Engineer: The target is NADH-quinone oxidoreductase subunit C from Calditrichota, or possibly one domain of it: MGVVVMDFETLKKRISEKFPSVEFEEFRNQLSARINKADLLDFMKFLKEDKDLHFDYLTDVTGVDYLKMEREPRFDVVYHLYSFKNNVRLRVKCGVPEDDLDVPSLTPLWGAANWLEREAFEMFGFNFVGHPDLRRLLLPDVFDGFPLRKDYPLRGRGERDVILDLK

The starting design is a 76-residue minibinder: MSERFRKLVESRLEPVRELKAKGDDGIGALIVILLRAFERSPYRNSEELQEAIEELREILEDFLKKNGLTLEDFIQ

In silico complex, binder last:
């Protein structure tokens, strides 16, 4: 009996049946799906709960800052998902405007979101609405700024040392 | 100053130990976050961080084993 790993065409077809406006990109054998903020929570719930998809693992939450490319929206929040059942990964990208940093929290769906959203919050400033305890995870409370944004000062010299050496 | 550094490192480990005790499946994500941060630290070779890294690796290994996952499954 052969177990067939779900290929990207099958995954895209299943997603498009439910969310026909989702746009896909393939790069270096990684599939990405783009969704707007208004549909994000419903889309992610579908990915986890659908009887054929089973994206049970949220493995990373991060961001991209397009300031240097002058793109609107300025940010993407990027989620990395894994379906162990189907041995397939999916990146989900969602645009986040600089003047509206609210993104729905995925903590109702994955326990991992608690920690991953706190990391993304402290690095980019995304406000994960509904998160039960959204605060800095690694950086101290007194830290000023978001170190993975493109306008974070080049003179970030010593700030990380101060972070680990606070009284 | 080194006492404050020790306390800082311990404060980062406390949530991991709590999640381990509860059997919370978010523990893997938190450990990966901390390991990345500790390995990139200029203090990574300190006794405090080396001990923390070792503890985190042991807990992650147990988590992966209990869930039938490899590190590549979970991180990649």
């Amino acid at each position: 009996m052969g177990v067939v790993v779900m290929d990207f065409e099958t995954l895209k077809k299943r997603i498009s049946e439910k969310f026909p406006s989702v746009e896909f990109e393939e790069f270096r054998n990684q599939l990405s799906a783009r969704i707007n903020k208004a549909d994000l929570l419903d889309f992610m719930k579908f990915l986890k709960e659908d009887k054929d998809l089973h994206f049970d693992y949220l493995t990373d939450v991060t961001g991209v800052d397009y300031l240097k490319m002058e793109r609107e929206p300025r940010f993407d929040v990027v989620y990395h998902l894994y379906s162990f059942k189907n041995n397939v990964r999916l990146r989900v990208k969602c645009g986040v405007p600089e003047d509206d940093l609210d993104v729905p929290s995925l903590t109702p769906l994955w326990g991992a979101a608690n920690w991953l959203e706190r990391e993304a919050f402290e690095m980019f400033g995304f406000n994960f609405v509904g998160h039960p305890d959204l605060r800095r995870l690694l950086l101290p409370d007194v830290f000023d700024g978001f170190p993975l944004r493109k306008d974070y000062p080049l003179r970030g010299r010593g700030e990380r040392d101060v972070i680990l050496d606070l009284k | 100053m080194s006492e404050r550094f020790r306390k800082l490192v311990e404060s980062r480990l406390e949530p991991v130990r709590e999640l381990k005790a509860k059997g919370d499946d978010g523990i893997g994500a938190l450990i990966v976050i901390l390991l990345r941060a500790f390995e990139r630290s200029p203090y990574r070779n300190s006794e405090e961080l080396q001990e923390a890294i070792e503890e985190l690796r042991e807990i992650l290994e147990d988590f992966l084993k209990k869930n039938g996952l490899t590190l590549e499954d979970f991180i990649q």

What does the site look like?

Analyst: The binder's first two helices cover a hydrophobic patch formed by target Trp115, Leu116, Leu137 and Leu138, beside the acidic Asp60 and Glu119. Helix 1 also reaches the target loop around Leu164, while the binder's C-terminal tail lies along target Tyr57, Tyr82, Phe84 and Arg89. All structures and binding effects here are computed, not measured. Each design is compared with the reference, the best one so far.

Engineer: What do K20R and L71K do to the starting binder?

Analyst: Predicted binding is much weaker. Neither Lys20 in helix 1 nor Leu71 in the tail has a lasting target contact, and the mutant cannot be placed reliably, so contacts don't explain the loss.

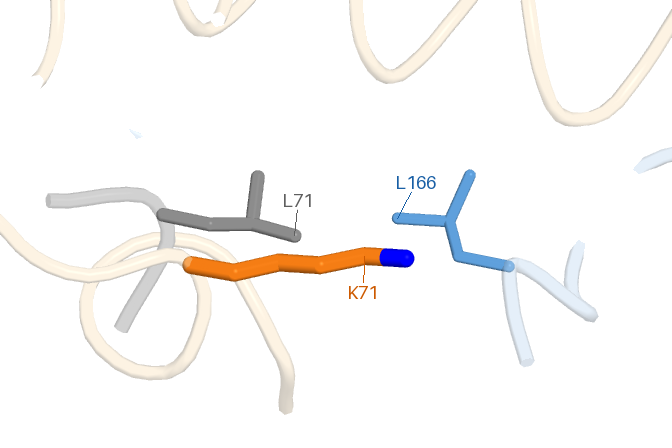
L71K near target Leu166, with the old side chain gray, the new one orange and the target blue. Only one of the repeated predictions is pictured each time, with dashes for its possible hydrogen bonds; the text follows the consensus of the predictions, so the two can differ.

Engineer: And D25E with Q76H?

Analyst: Predicted affinity decreases sharply. In the reference, binder loop residue Asp25 grazes target Gly111, and the backbone of binder Gln76 hydrogen-bonds to target Arg89. The mutant's placement is uncertain, and neither mutation can be blamed alone.

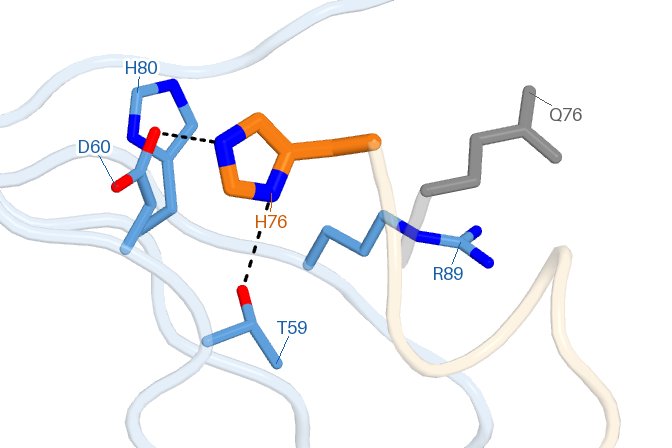
Q76H with target Thr59, Asp60, His80 and Arg89.

Engineer: How about M1V, L8E and L19F?

Analyst: The set is computed to be highly unfavorable, with no dependable binding geometry. Binder Met1 has no regular partner, but in helix 1, Leu8 rests on target Leu164 and Leu19 on target Trp115. A charge at one hydrophobic contact, or extra bulk at the other, could be responsible.

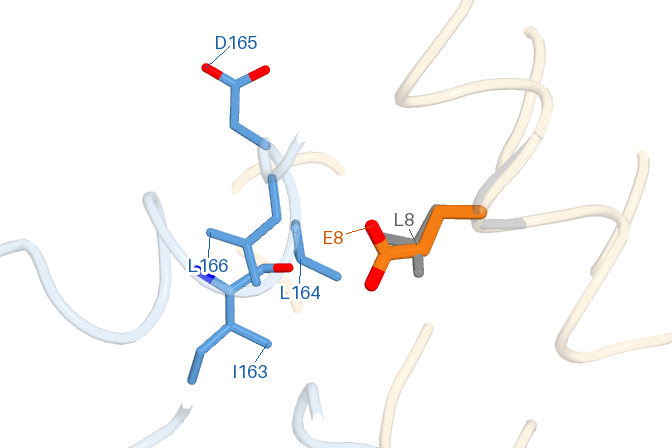
L8E overlaid on the earlier pose, with target Ile163, Leu164, Asp165 and Leu166.

Engineer: What about D73V with Q76H?

Analyst: Predicted binding is stronger, and this becomes the reference. In the binder's tail, Val73 keeps aspartate's contact with target Tyr82 but drops its backbone bond to Arg89. Binder His76 trades glutamine's Arg89 bond for a hydrogen bond to target Thr59 and packing against Asp60 and His80. Binder Ile75 now bonds to Arg89 through its backbone, and binder Leu69 reaches Tyr82. Valine may suit the aromatic neighbor, and histidine offers a ring that can both pack and hydrogen-bond, though neither effect is isolated.

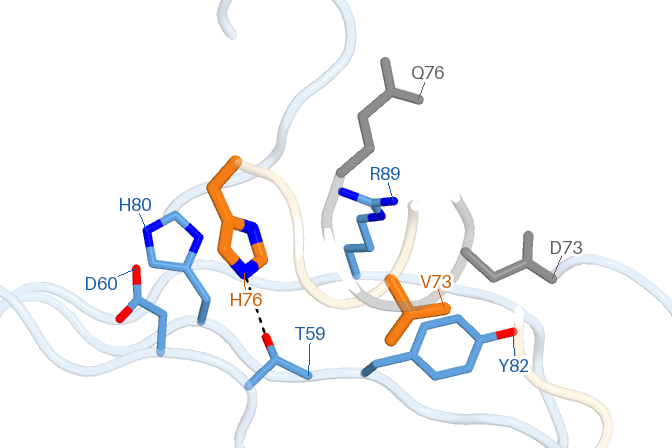
Q76H and D73V, the old binder overlaid on the new pose, with target Thr59, Asp60, His80, Tyr82 and Arg89.

Engineer: What happens on adding L30F and E72L?

Analyst: The modelled interface deteriorates badly. In helix 2, Phe30 meets target Trp115 and Leu137 just as leucine does, and the tail's Leu72 retains the backbone bond to target Arg89. The unchanged partners leave the loss unexplained.

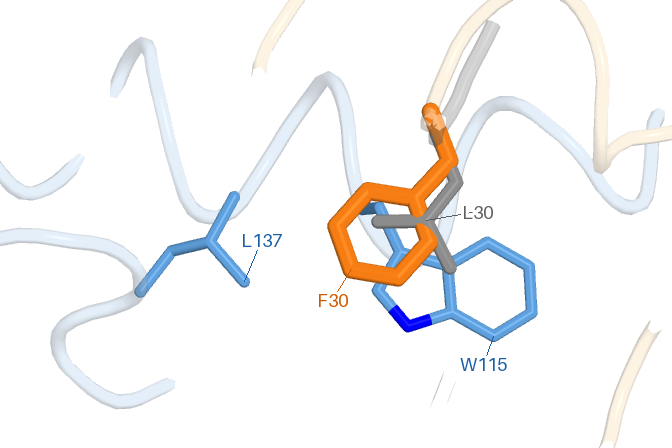
L30F with target Trp115 and Leu137.

Engineer: And the charge reversals R4E and R36E?

Analyst: Predicted affinity decreases greatly. Binder position 4 only brushes target Leu166 and Lys167 either way, but Glu36 in helix 2 loses arginine's salt bridge to target Glu119. An acid facing this acidic patch is probably repelled. Binder Ile33 also leaves target Trp115, and binder His76 switches its hydrogen bond from target Thr59 to Asp60.

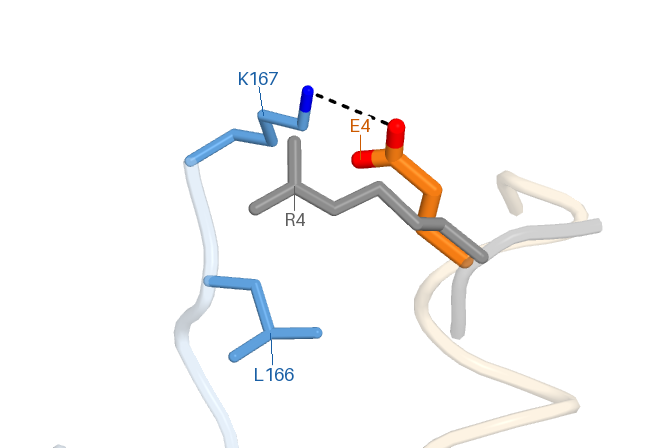
R4E with target Leu166 and Lys167.

Engineer: What do L69I and E72K do in the tail?

Analyst: They make predicted binding far weaker. Binder Leu69 lies against target Tyr57 and Tyr82, whereas isoleucine holds neither, perhaps because it branches closer to the backbone. Binder Lys72 keeps the backbone bond to target Arg89 but may bring like charges together. The binder also loses Phe74's contact with target Thr59 and Ile75's bond to Arg89.

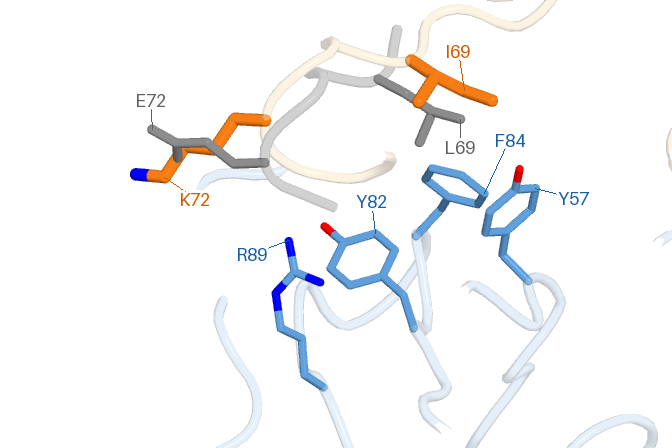
L69I and E72K with target Tyr57, Tyr82, Phe84 and Arg89.

Engineer: How does P42V with H76N fare?

Analyst: It is computed to be very unfavorable. Binder loop position 42 stays out of regular contact. Asn76 only skims target His80 and Arg89, giving up histidine's packing and its bond to target Thr59. The binder shifts, and its Leu69 and Ile75 lose target Tyr82 and Arg89 respectively, suggesting that the ring helps seat the tail.

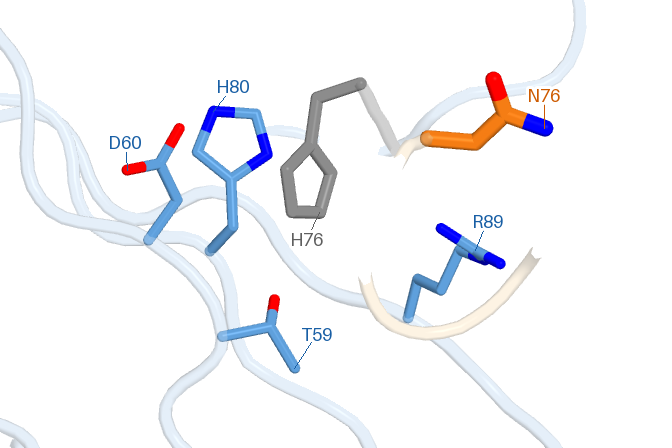
H76N with target Thr59, Asp60, His80 and Arg89.

Engineer: And I33W with I75Q?

Analyst: Predicted binding is much weaker, and no trustworthy pose emerges. Ile33 in binder helix 2 nestles among target Trp115, Leu116, Glu119, Leu137 and Leu138, where tryptophan may be too large. Binder Ile75 bonds to target Arg89 through its backbone, but replacing it could contribute too.

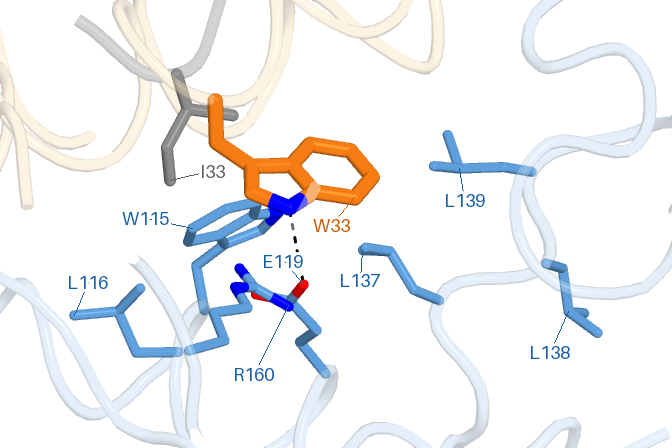
I33W with target residues including Trp115, Leu116, Glu119, Leu137 and Leu138.

Engineer: What about R4F and F38L?

Analyst: Predicted affinity decreases. Binder Phe4, like arginine, hardly reaches target Leu166 and Lys167. In helix 2, Phe38 packs against target Ile163, while the smaller leucine merely grazes Leu164, so lost hydrophobic contact is a plausible cause.

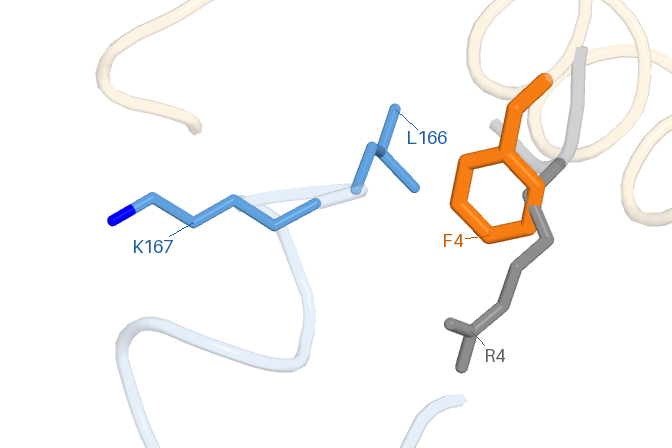
R4F with target Leu166 and Lys167.

Engineer: What comes of S41A, P42V and I75V?

Analyst: The modelled interface deteriorates severely, leaving the pose unresolved. Binder Ser41 and Pro42 have no persistent contacts in the reference, and Ile75 uses its backbone to hold target Arg89. Altered loop shape is possible, but the contacts give no clear reason.

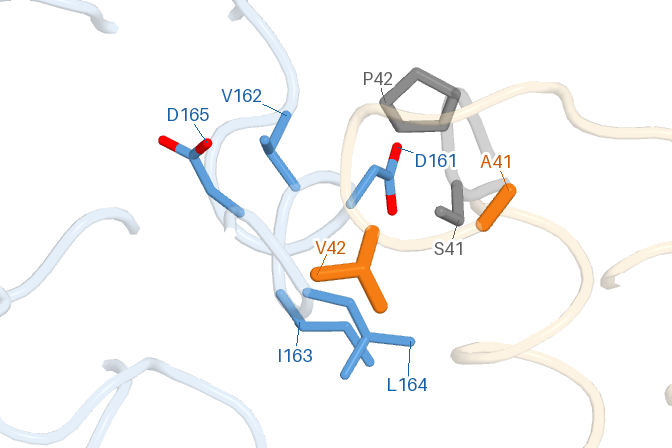
P42V and S41A overlaid on the earlier pose, with target Asp161 through Asp165.

Engineer: And L19I, P42H and H76W?

Analyst: Together they are computed to be strongly unfavorable, with no reliable placement. Isoleucine may disturb binder Leu19's fit on target Trp115, and tryptophan may be too bulky for binder His76's place by target Thr59, Asp60 and His80. Binder Pro42 has no stable contact to lose, though it could shape its loop.

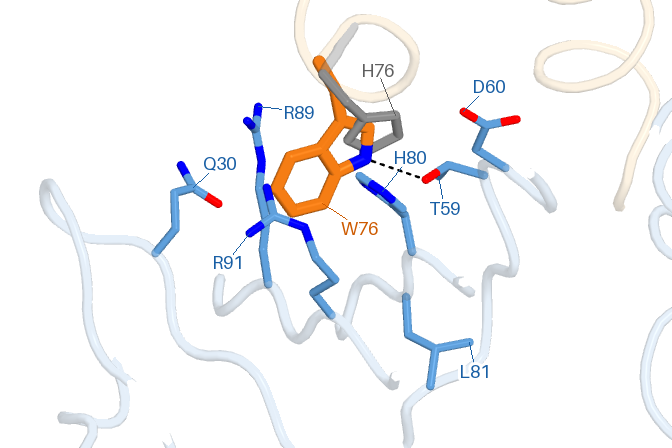
H76W with target residues including Thr59, Asp60, His80 and Arg89.

Engineer: How about F63Y and G68F?

Analyst: Predicted affinity increases, so both enter the reference. Position 63 in binder helix 3 only brushes target Tyr57 with either ring. In the following loop, Phe68 packs against target Phe84, which glycine scarcely reaches. That aromatic contact may explain the gain, although the mutations come together.

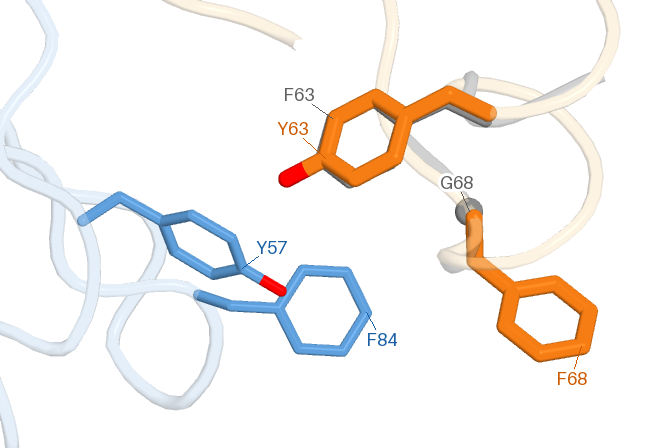
G68F and F63Y with target Tyr57 and Phe84.

Engineer: What do V73E and H76Q do?

Analyst: Predicted binding is far weaker. Binder Glu73 still lies on target Tyr82 and adds hydrogen bonds to it and, through the backbone, to Arg89. But binder Gln76 rests on Arg89, abandoning histidine's target partners Thr59, Asp60 and His80. The binder moves, and its Arg12, Pro15 and Phe68 lose contacts with target Leu137, Trp115 and Phe84 respectively. The new bonds apparently cannot compensate.

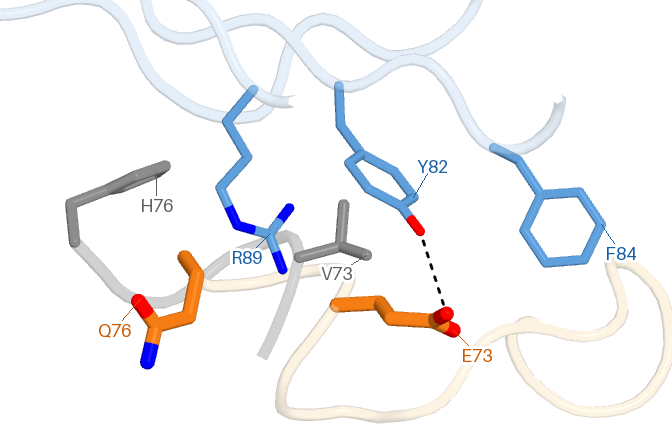
H76Q and V73E, the old binder overlaid on the new pose, with target Tyr82, Phe84 and Arg89.

Engineer: And R12N, F68G and L71K?

Analyst: Predicted affinity decreases steeply. Arg12 in binder helix 1 hydrogen-bonds to the backbone of target Leu137 and Leu138, and asparagine seems too short to do so. Binder Gly68 gives up the packing against target Phe84, while position 71 remains without a partner. Their shares of the loss aren't separated here.

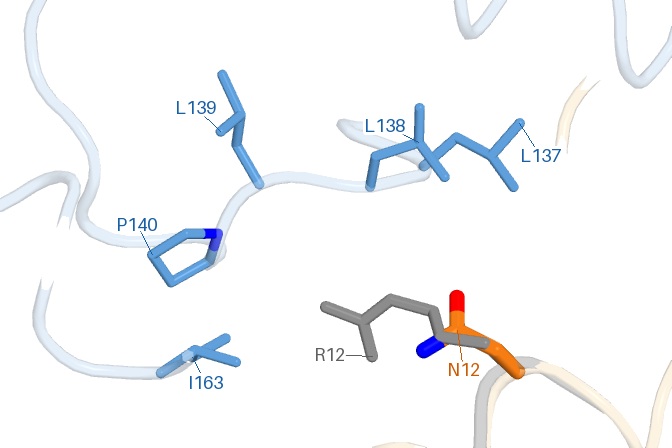
R12N with target Leu137 through Pro140 and Ile163.

Engineer: What about P15T, E51K and F68G?

Analyst: The modelled interface improves greatly, making this the reference. In binder helix 1, Thr15 sits on target Trp115 as proline does. Position 51 in helix 3 has no lasting contact either way, and Gly68 again only grazes target Phe84. Elsewhere, binder Arg12 loses its bond to target Leu138, but target Asp161 gains a hydrogen bond from binder Ser2, a salt bridge from Arg4 and packing from Phe5. Removing a helical proline may let the N-terminus settle there, though no mutation can be credited alone. Phe68 is dispensable in this setting, which points toward R12N or L71K in the previous design.

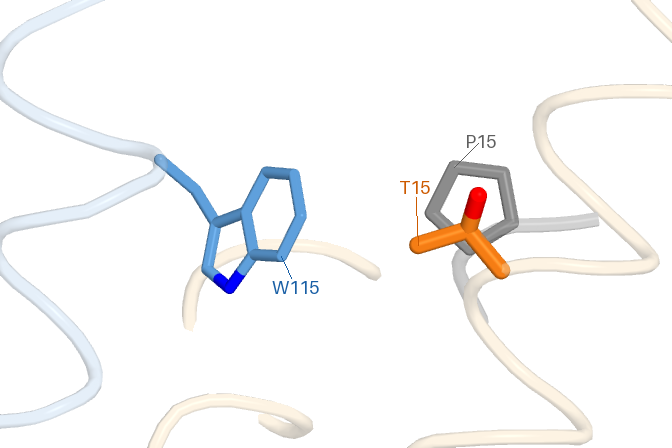
P15T with target Trp115.

Engineer: How do L34F and H76Q fare?

Analyst: Predicted binding is much weaker. Phe34 in helix 2 packs against target Leu137 and Leu138, where leucine only skims Leu138. However, binder Gln76 loses histidine's bond to target Thr59 and its packing on Asp60 and His80. The pose changes, and the binder's N-terminus releases target Asp161. Losing histidine is a likely cause, though the larger Phe34 could also displace the binder.

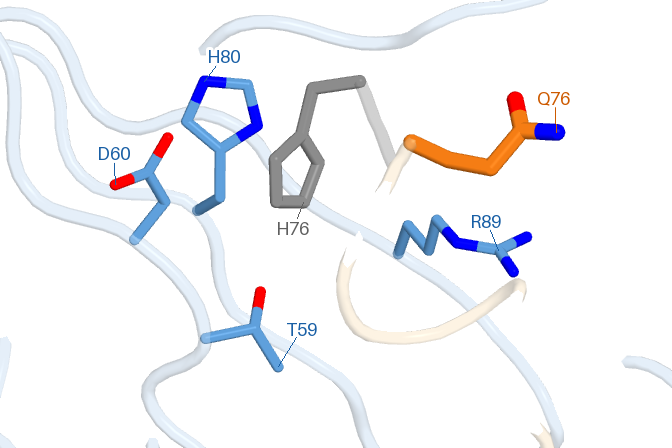
H76Q with target Thr59, Asp60, His80 and Arg89.

Engineer: Which design is best overall?

Analyst: The one carrying P15T, E51K, F63Y, D73V and Q76H, with far stronger predicted binding than the start and a confidently modelled interface: MSERFRKLVESRLETVRELKAKGDDGIGALIVILLRAFERSPYRNSEELQKAIEELREILEDYLKKNGLTLEVFIH

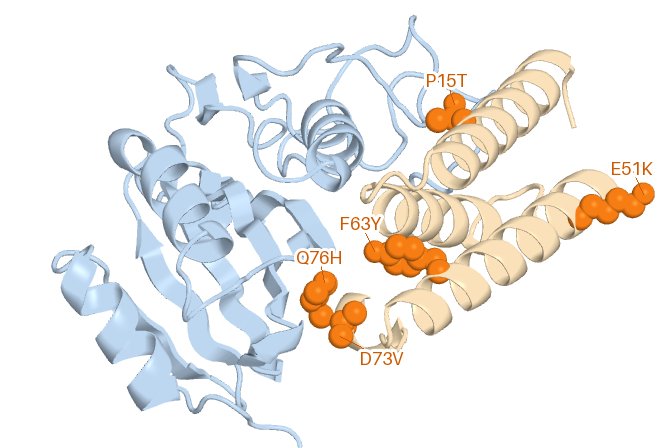
The final complex, with the target pale blue, the binder pale orange and side chains that differ from the start as orange spheres.

Engineer: So what does this target want from a binder?

Analyst: The predictions favor modestly sized hydrophobic side chains, binder Leu19, Ala29, Leu30, Ile33 and Ala37, over the target patch around Trp115 and Leu137. Beside them, they favor binder Arg36 facing target Asp60 and Glu119, and a long donor, Arg12, reaching the backbone of target Leu137. Binder Phe5, Leu8 and Phe38 cover target Ile163, while Ser2 and Arg4 engage target Asp161 in the design with threonine at position 15.

In the tail, they favor Leu69 and Val73 against the target's aromatic residues, and His76 by target Thr59, Asp60 and His80. Every design replacing that histidine fares much worse, though always with other mutations, and introducing it alongside D25E also loses.

They argue against acids at binder positions 8 and 36, larger rings at 19, 30, 33 and 34, and shorter side chains at 12 and 38, all inferred from combined mutations. A new local contact is not enough when the modelled binder shifts and gives up contacts elsewhere.